This site on a PqqD family protein from Micromonospora mixes nonpolar side chains with acidic and basic ones across helices, strands and loops. A binder, here a nanobody, has to cover the nonpolar surface without stranding the charges beside it.

Target: MTRRVDVTSAVPSVRLDARLRRVGGELIVAGPDHEKAHGREPLTLSYTAEVIFRGIDGSRSLDRISDLVAADFEIPAEEIVDDVVELIDELVHAGVVEYLS

Starting nanobody: QVQLVESGGGLVQAGGSLRLSCAASGRTDRLLKMGWFRQAQGKEREFVATIVWSSGITYYTNSVKGRFTISRDDATNTVYLQMNSLKPEDTAIYYCAALFLLRDEETGEYEYKKYWGQGTQVTVSS

This is the structural model for those sequences.
């Protein structure tokens, strides 16, 4: 389980070549076009997912992002950390986010 | 409200070097990343290199690793691309890009904003 701690200390960053657009009030995110060949699909972010996404600034660890999101929703961080990790992993898979390290 | 100004392109022989620069002006708080893309004639724009502004961490596309170096000057909000051992396949228009997290004054929420420069031509002759 030591790898879990390593993951939550990781620092995600939005890729400079990610495509971001707002359609009908929803934020849609995708990796660059050439990543489509790897089965990556655009993601439409829910309200909660968008709050998490805005926490990614290239300097915050997953733990720090979880703390910020938890404070915003007025819940304990342990209630949101798994959702944060899951979303950010999905964004990495989609080619939108990368881990710095 | 943000402007990116590239310079440093030109014509160089294979094996030579060029140094590109790109200065960000205007509102530059919450600058997250700057980087370089290139577009060869008849091809799609491709990622070249990026630098995370706060930490200085860098990432490169595979074809330029070991030959290109991205760096920054915090005092002038300027990113550089040192291009060494240039090859004819490096010929392209090189574009500077910057990613910001800017506060929308009306809603108070932060939004990602990406800006592009106008591009600078790099031509590598054999």
């Amino acid at each position: 389980m030591t790898r879990r701690v390593d993951v939550t200390s990781a620092v995600p960053s939005v890729r400079l070549d990610a495509r971001l657009r707002r359609v009908g009030g929803e934020l849609i995110v995708a990796g660059p076009d050439h990543e489509k060949a790897h089965g990556r699909e655009p993601l439409t972010l829910s309200y909660t997912a968008e709050v998490i996404f805005r926490g990614i600034d290239g300097s915050r660890s997953l733990d720090r992002i979880s703390d910020l999101v938890a404070a915003d929703f007025e819940i304990p961080a342990e209630e949101i950390v798994d959702d944060v990790v899951e979303l950010i992993d999905e964004l990495v898979h989609a080619g939108v986010v990368e881990y710095l390290s | 409200q943000v402007q990116l100004v590239e310079s440093g392109g030109g014509l160089v022989q294979a094996g030579g070097s060029l140094r590109l620069s790109c200065a960000a002006s205007g509102r530059t708080d919450r600058l997250l990343k700057m980087g370089w893309f290139r577009q060869a004639q008849g091809k799609e724009r491709e990622f070249v290199a990026t630098i995370v502004w706060s930490s200085g961490i860098t990432y490169y596309t595979n074809s330029v690793k070991g030959r290109f170096t991205i760096s920054r000057d915090d005092a002038t909000n300027t990113v550089y691309l040192q291009m060494n051992s240039l090859k004819p396949e490096d010929t392209a228009i090189y574009y500077c890009a910057a990613l910001f997290l800017l506060r929308d004054e009306e809603t108070g929420e932060y939004e990602y904003k990406k800006y592009w420069g106008q591009g600078t031509q790099v031509t590598v002759s054999s």

All structures and binding effects are computed by a model, not measured. Numbering is sequential along each chain rather than by an antibody scheme, and all mutations are in the binder.

## Round 1: A98M and Y112K

In CDR3, Ala98 grazes target Leu16, while Tyr112 packs against target Val14, Leu20 and Phe53 and hydrogen-bonds to the backbone of Phe53 and Ile56. The predicted verdict is a severely impaired binder. No reliable pose emerges. Lysine probably suits the ring's nonpolar surroundings poorly, although Met98 may share the blame.

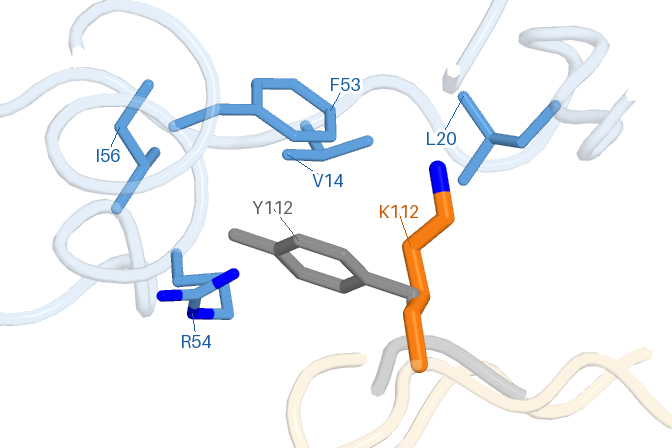
Y112K laid onto the earlier pose near target Val14, Leu20 and Phe53, with the old side chain gray, the new orange and target residues blue. Only one of the repeated predictions is pictured each time, with dashes for its possible hydrogen bonds; a bond that most other predictions lack is treated as absent in the text.

## Round 2: L32Y

Leu32 in CDR1 rests against target Asp57. The binder with L32Y should bind less avidly than the best design so far. The model cannot place it confidently, and the ring may be too bulky here.

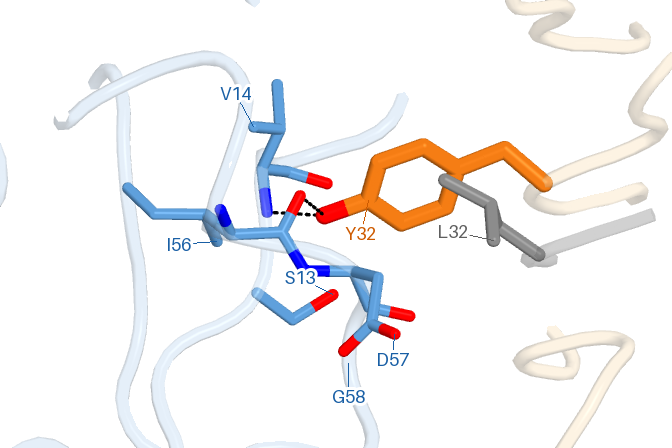
L32Y with target Ile56, Asp57 and Gly58.

## Round 3: L32N and A97D

Leu32 contacts target Asp57, and Ala97 in CDR3 contacts target Leu16. Together the mutations appear to impair predicted binding greatly. The pose is uncertain. A carboxylate against leucine is a plausible cost, but neither change is isolated.

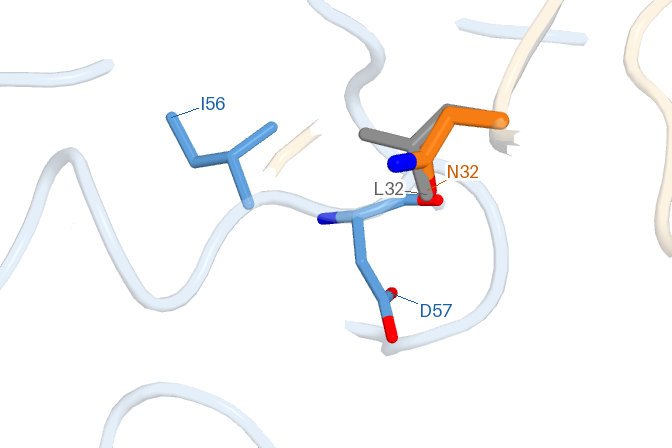
L32N laid onto the earlier pose beside target Ile56 and Asp57.

## Round 4: K33Q and Y112A

Lys33 in CDR1 hydrogen-bonds to target Ser13 and the Val14 backbone and forms a salt bridge with Glu98. Tyr112 covers the patch around target Phe53. The mutant is expected to bind far less avidly than the best design so far. It has no dependable pose, perhaps because it gives up both a charge pair and a large packing surface.

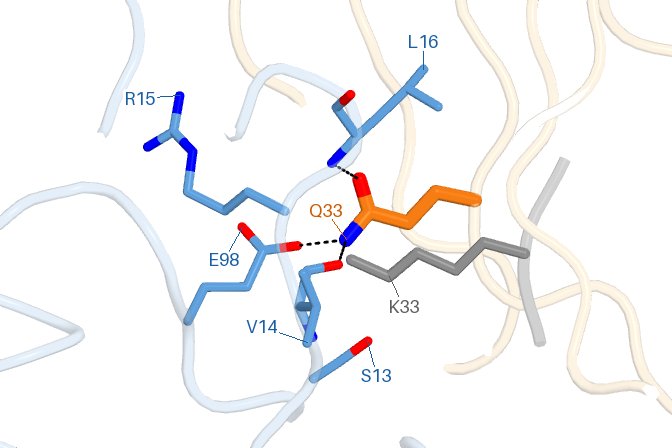
K33Q with target Ser13, Val14 and Glu98.

## Round 5: A98L

Binder Ala98 only brushes target Leu16. The computed verdict is an impaired binder. Without a trustworthy pose the cause is unclear, though there may be little room for a larger side chain.

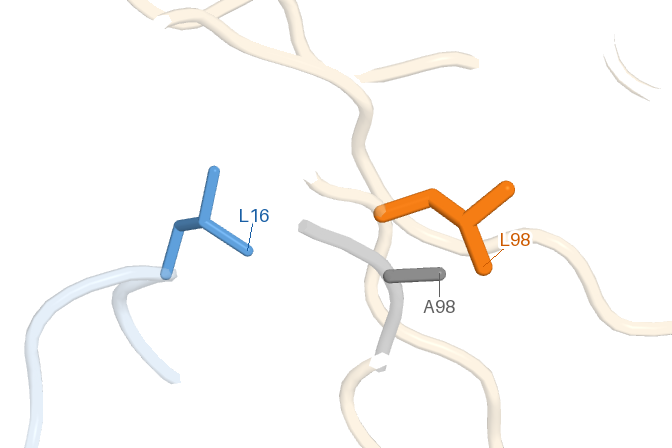
A98L beside target Leu16.

## Round 6: A98P and L101D

Ala98 and Leu101 of CDR3 lightly touch target Leu16 and Arg54, respectively. This binder should bind much less avidly than the best design so far. No convincing complex is modelled. Proline could distort the base of CDR3, or aspartate could repel target Asp57.

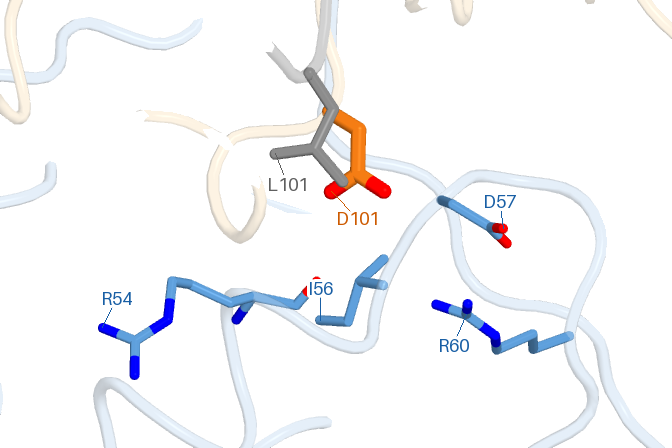
L101D laid onto the earlier pose near target Arg54 and Asp57.

## Round 7: T50R

Thr50 in CDR2 makes marginal contact with target Leu16 and Glu98. T50R appears to impair modelled binding severely. The pose is unresolved. Despite the nearby acid, arginine may be too long to fit beside Leu16.

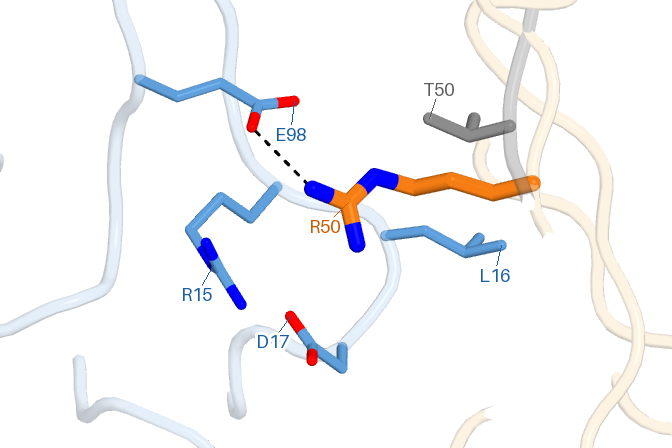
T50R with target Leu16 and Glu98.

## Round 8: L32Y and V52I

Leu32 lies against target Asp57, and Val52 in CDR2 against target Leu100. The mutant is predicted to bind less avidly than the best design so far, which is still the starting sequence. Placement is again uncertain. L32Y alone also falls short, so V52I evidently does not rescue it.

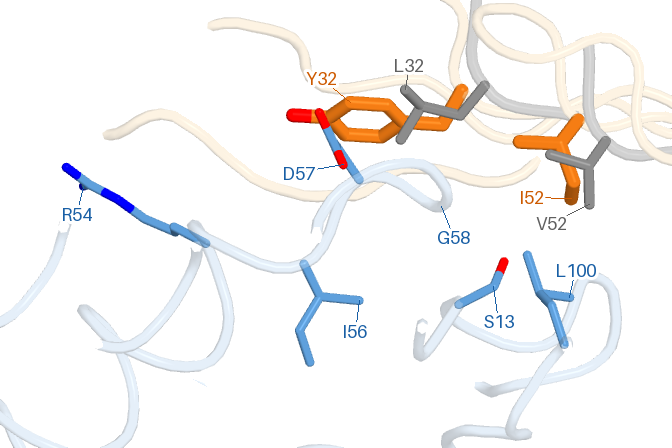
L32Y and V52I with target Asp57 and Leu100.

## Round 9: Y110P and K113V

In CDR3, Tyr110 skims target Arg54, and Lys113 has no lasting target contact. The predicted verdict is an improved binder, and both mutations are carried forward. Pro110 packs against Arg54 and hydrogen-bonds to it through its own backbone, while Val113 has no persistent partner. The loop may sit better, but the gain cannot be assigned to either mutation.

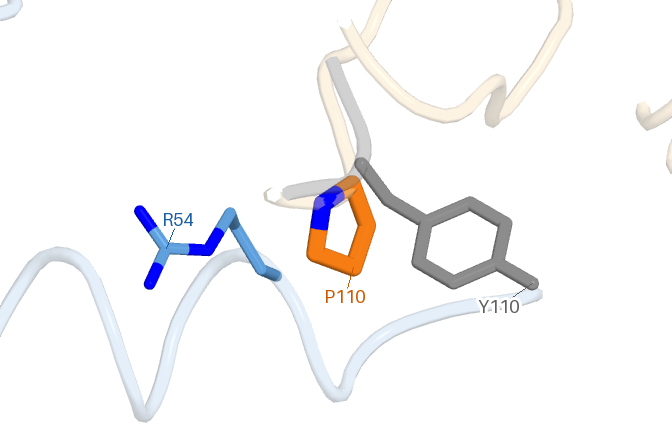
Y110P beside target Arg54.

## Round 10: K33H and Y112P

Lys33 keeps its bonds to target Ser13, Val14 and Glu98 and now also touches Leu16. Tyr112 spans target Val14, Leu20, Phe53 and Arg54. This binder should bind far less avidly than the best design so far. It yields no credible pose. Histidine is shorter than lysine and mostly neutral, and proline lacks tyrosine's reach and hydroxyl, so both contact networks probably suffer.

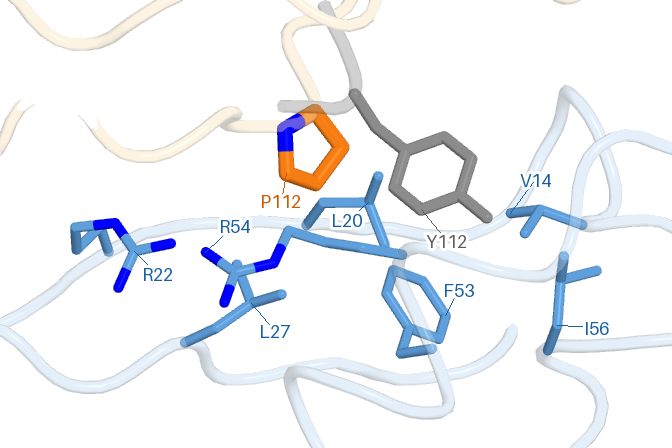
Y112P with target Val14, Leu20, Phe53 and Arg54.

## Round 11: K33R

Lys33 bonds to target Ser13 and Val14, lies against Leu16 and pairs with Glu98. K33R appears to improve computed binding and is retained. Arginine preserves all these contacts, and binder Ser54 gains a hydrogen bond to the backbone of target Gly58. The broad guanidinium group may serve several partners at once more easily than lysine's amine.

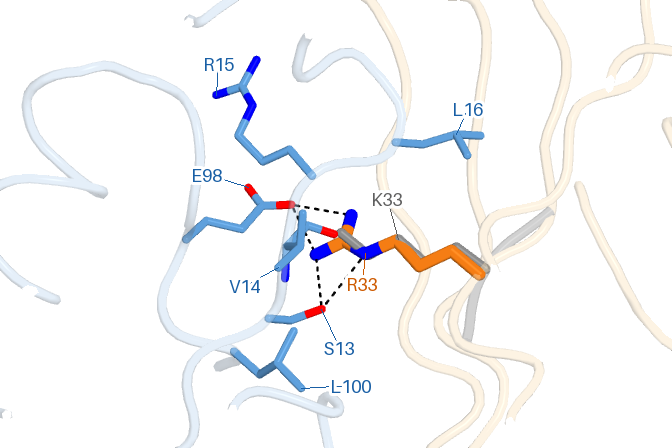
K33R with target Ser13, Val14, Leu16 and Glu98.

## Round 12: L32T

Leu32 still leans on target Asp57. The L32T mutant is expected to bind more avidly than the best design so far, and replaces it. Thr32 hardly touches Asp57, but binder Leu101 now packs there, Arg33 packs against target Glu98, and framework Phe47 meets target Asp17. Tyr112 loses its packing on target Arg54 and its bond to the Phe53 backbone. A smaller residue may let the interface settle differently, which would fit the poorer showing of tyrosine. Asparagine is also small, but was tested only alongside A97D.

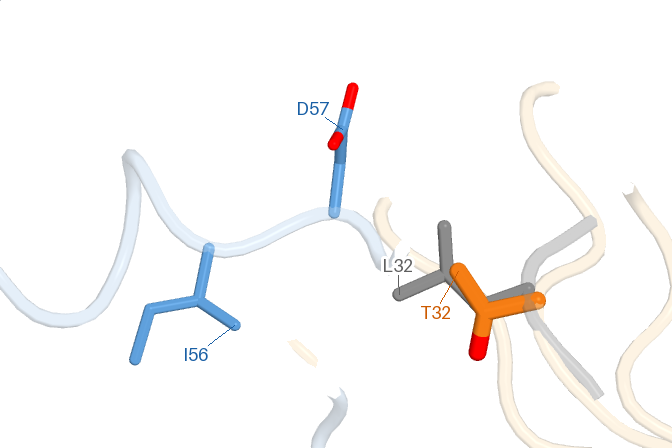
L32T beside target Ile56 and Asp57.

## Round 13: R33N and Y112W

Arg33 holds its polar network, including the salt bridge to target Glu98. Tyr112 packs against target Val14, Leu20 and Phe53 and bonds to the Ile56 backbone. The modelled verdict is a greatly impaired binder. Asn33 keeps the hydrogen bonds to Ser13 and Val14 but loses Arg15 and Glu98. Trp112 covers the same patch plus Ile56 but lacks the backbone bond, and binder Leu101 leaves target Asp57. The added packing apparently cannot offset these losses.

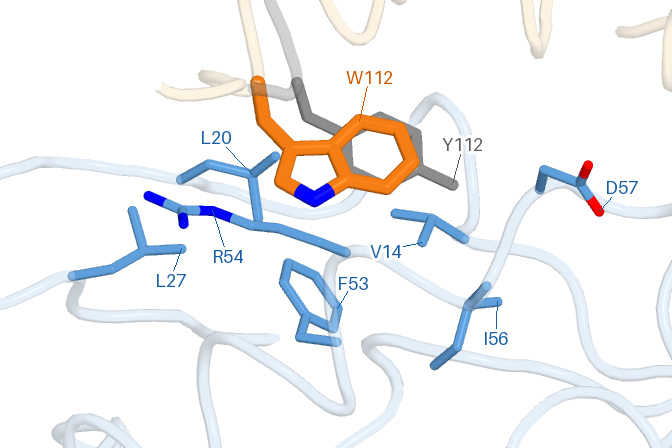
Y112W with target Val14, Leu20, Phe53 and Ile56.

## Round 14: S54T

Ser54 in CDR2 hydrogen-bonds to the backbone of target Gly58. The binder with S54T should bind about as avidly as the best design so far, and is not adopted. Thr54 only grazes target Gly58 and Ser59, suggesting that the lost bond contributes little.

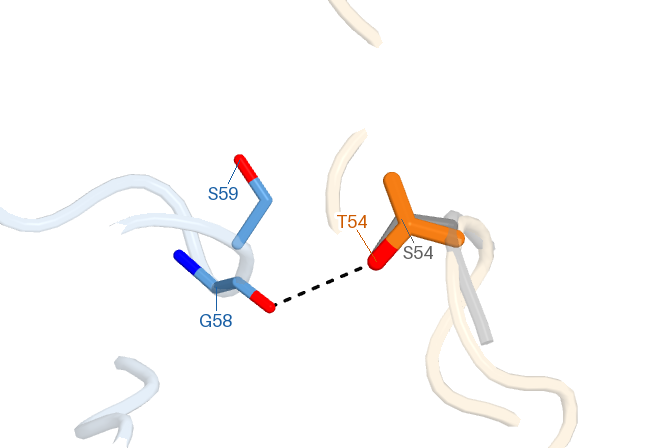
S54T with target Gly58 and Ser59.

## Round 15: R33Q

Arg33 bonds to target Ser13 and Val14, packs against Arg15, Leu16 and Glu98, and neutralizes Glu98. R33Q appears to impair predicted binding. Glutamine keeps both hydrogen bonds and adds one to the Leu16 backbone, but loses Arg15 and Glu98. This single mutation suggests that neutral hydrogen bonding cannot replace arginine's charge and reach.

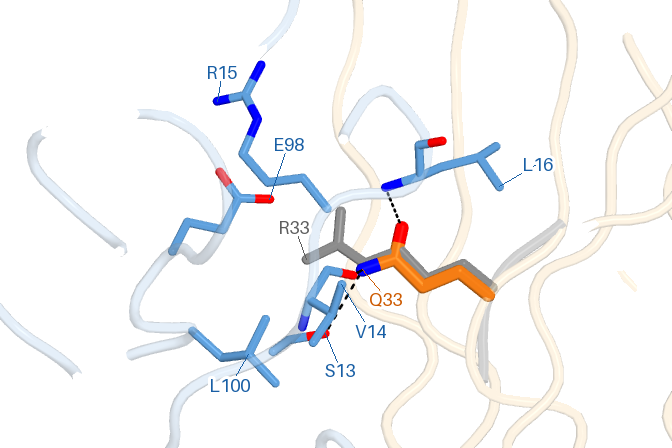
R33Q with target Ser13, Val14, Leu16 and Glu98.

## Round 16: T50A and I57Y

In CDR2, Thr50 now packs against target Leu16, and Ile57 brushes target Leu100. The mutant should bind less avidly than the best design so far. Ala50 still meets Leu16, and Tyr57 only skims target Glu98 and Leu100. Binder Tyr59 trades Glu98 for target Arg15 and the Leu16 backbone, Leu99 replaces Ala97 against Leu16, and Ser54 loses its hydrogen bond. This mixed exchange does not clearly explain the decline.

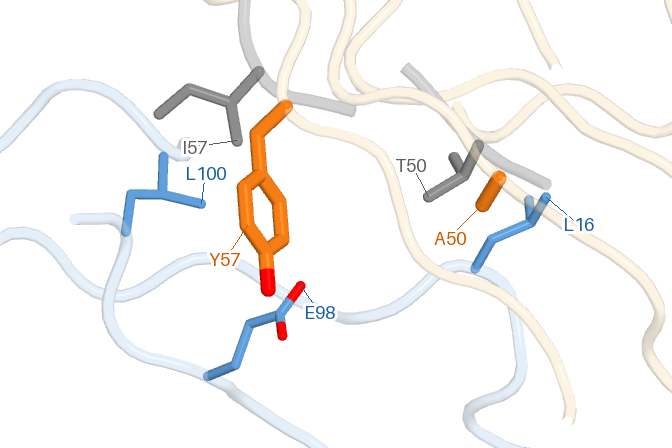
T50A and I57Y with target Leu16, Glu98 and Leu100.

## Round 17: P110M

Pro110 rests against target Arg54. The computed verdict is an equivalent binder, so proline stays. Methionine packs against Arg54 too, which suggests that proline's rigidity is not essential.

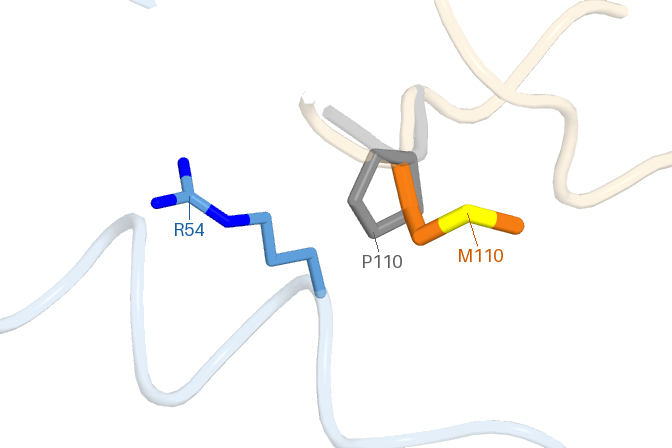
P110M beside target Arg54.

## Round 18: Y59W

Tyr59 in CDR2 lies across target Glu98 and Leu100. The binder with Y59W is predicted to bind less avidly than the best design so far. Trp59 gains a hydrogen bond to Glu98 but leaves Leu100, and binder Phe47 loses target Asp17. The lost packing probably outweighs the new bond.

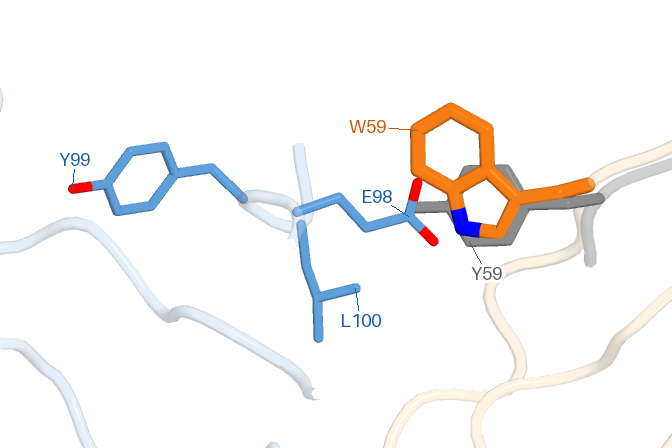
Y59W with target Glu98, Tyr99 and Leu100.

## What the predictions favor

The best design overall is that of round 12, with L32T, K33R, Y110P and K113V. It has a confidently modelled interface and is predicted to bind far better than the starting nanobody.

Final nanobody: QVQLVESGGGLVQAGGSLRLSCAASGRTDRLTRMGWFRQAQGKEREFVATIVWSSGITYYTNSVKGRFTISRDDATNTVYLQMNSLKPEDTAIYYCAALFLLRDEETGEPEYVKYWGQGTQVTVSS

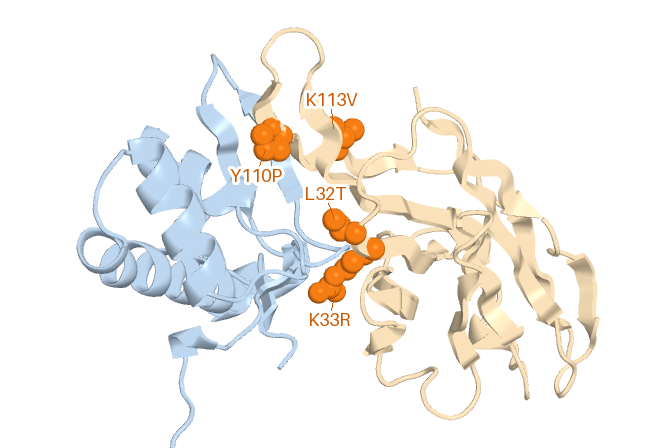
The final complex, with the target pale blue, the binder pale orange and the mutated side chains as orange spheres.

The predictions favor a long cation at binder position 33, preferably arginine, linking target Ser13, Val14 and Glu98. They also favor Tyr112, which covers target Val14, Leu20 and Phe53 while bonding to the Ile56 backbone, although every replacement for it came with a second mutation.

Target Leu16 is enclosed by binder Phe37 and the small Thr50 and Ala97, and target Leu100 by Val52 and Tyr59. In CDR3, Glu109 and Glu111 pair with target Arg54 and Arg22, and Lys114 bonds to the backbone of target Leu16 and Ala18, though none of these three was varied. Threonine is preferred at position 32, while position 54 accepts serine or threonine and position 110 proline or methionine.

The predictions argue against neutral residues at position 33 and against added bulk, such as Tyr32, Arg50, Trp59 or Leu98. An extra hydrogen bond does not appear to repay the loss of a salt bridge or of established packing.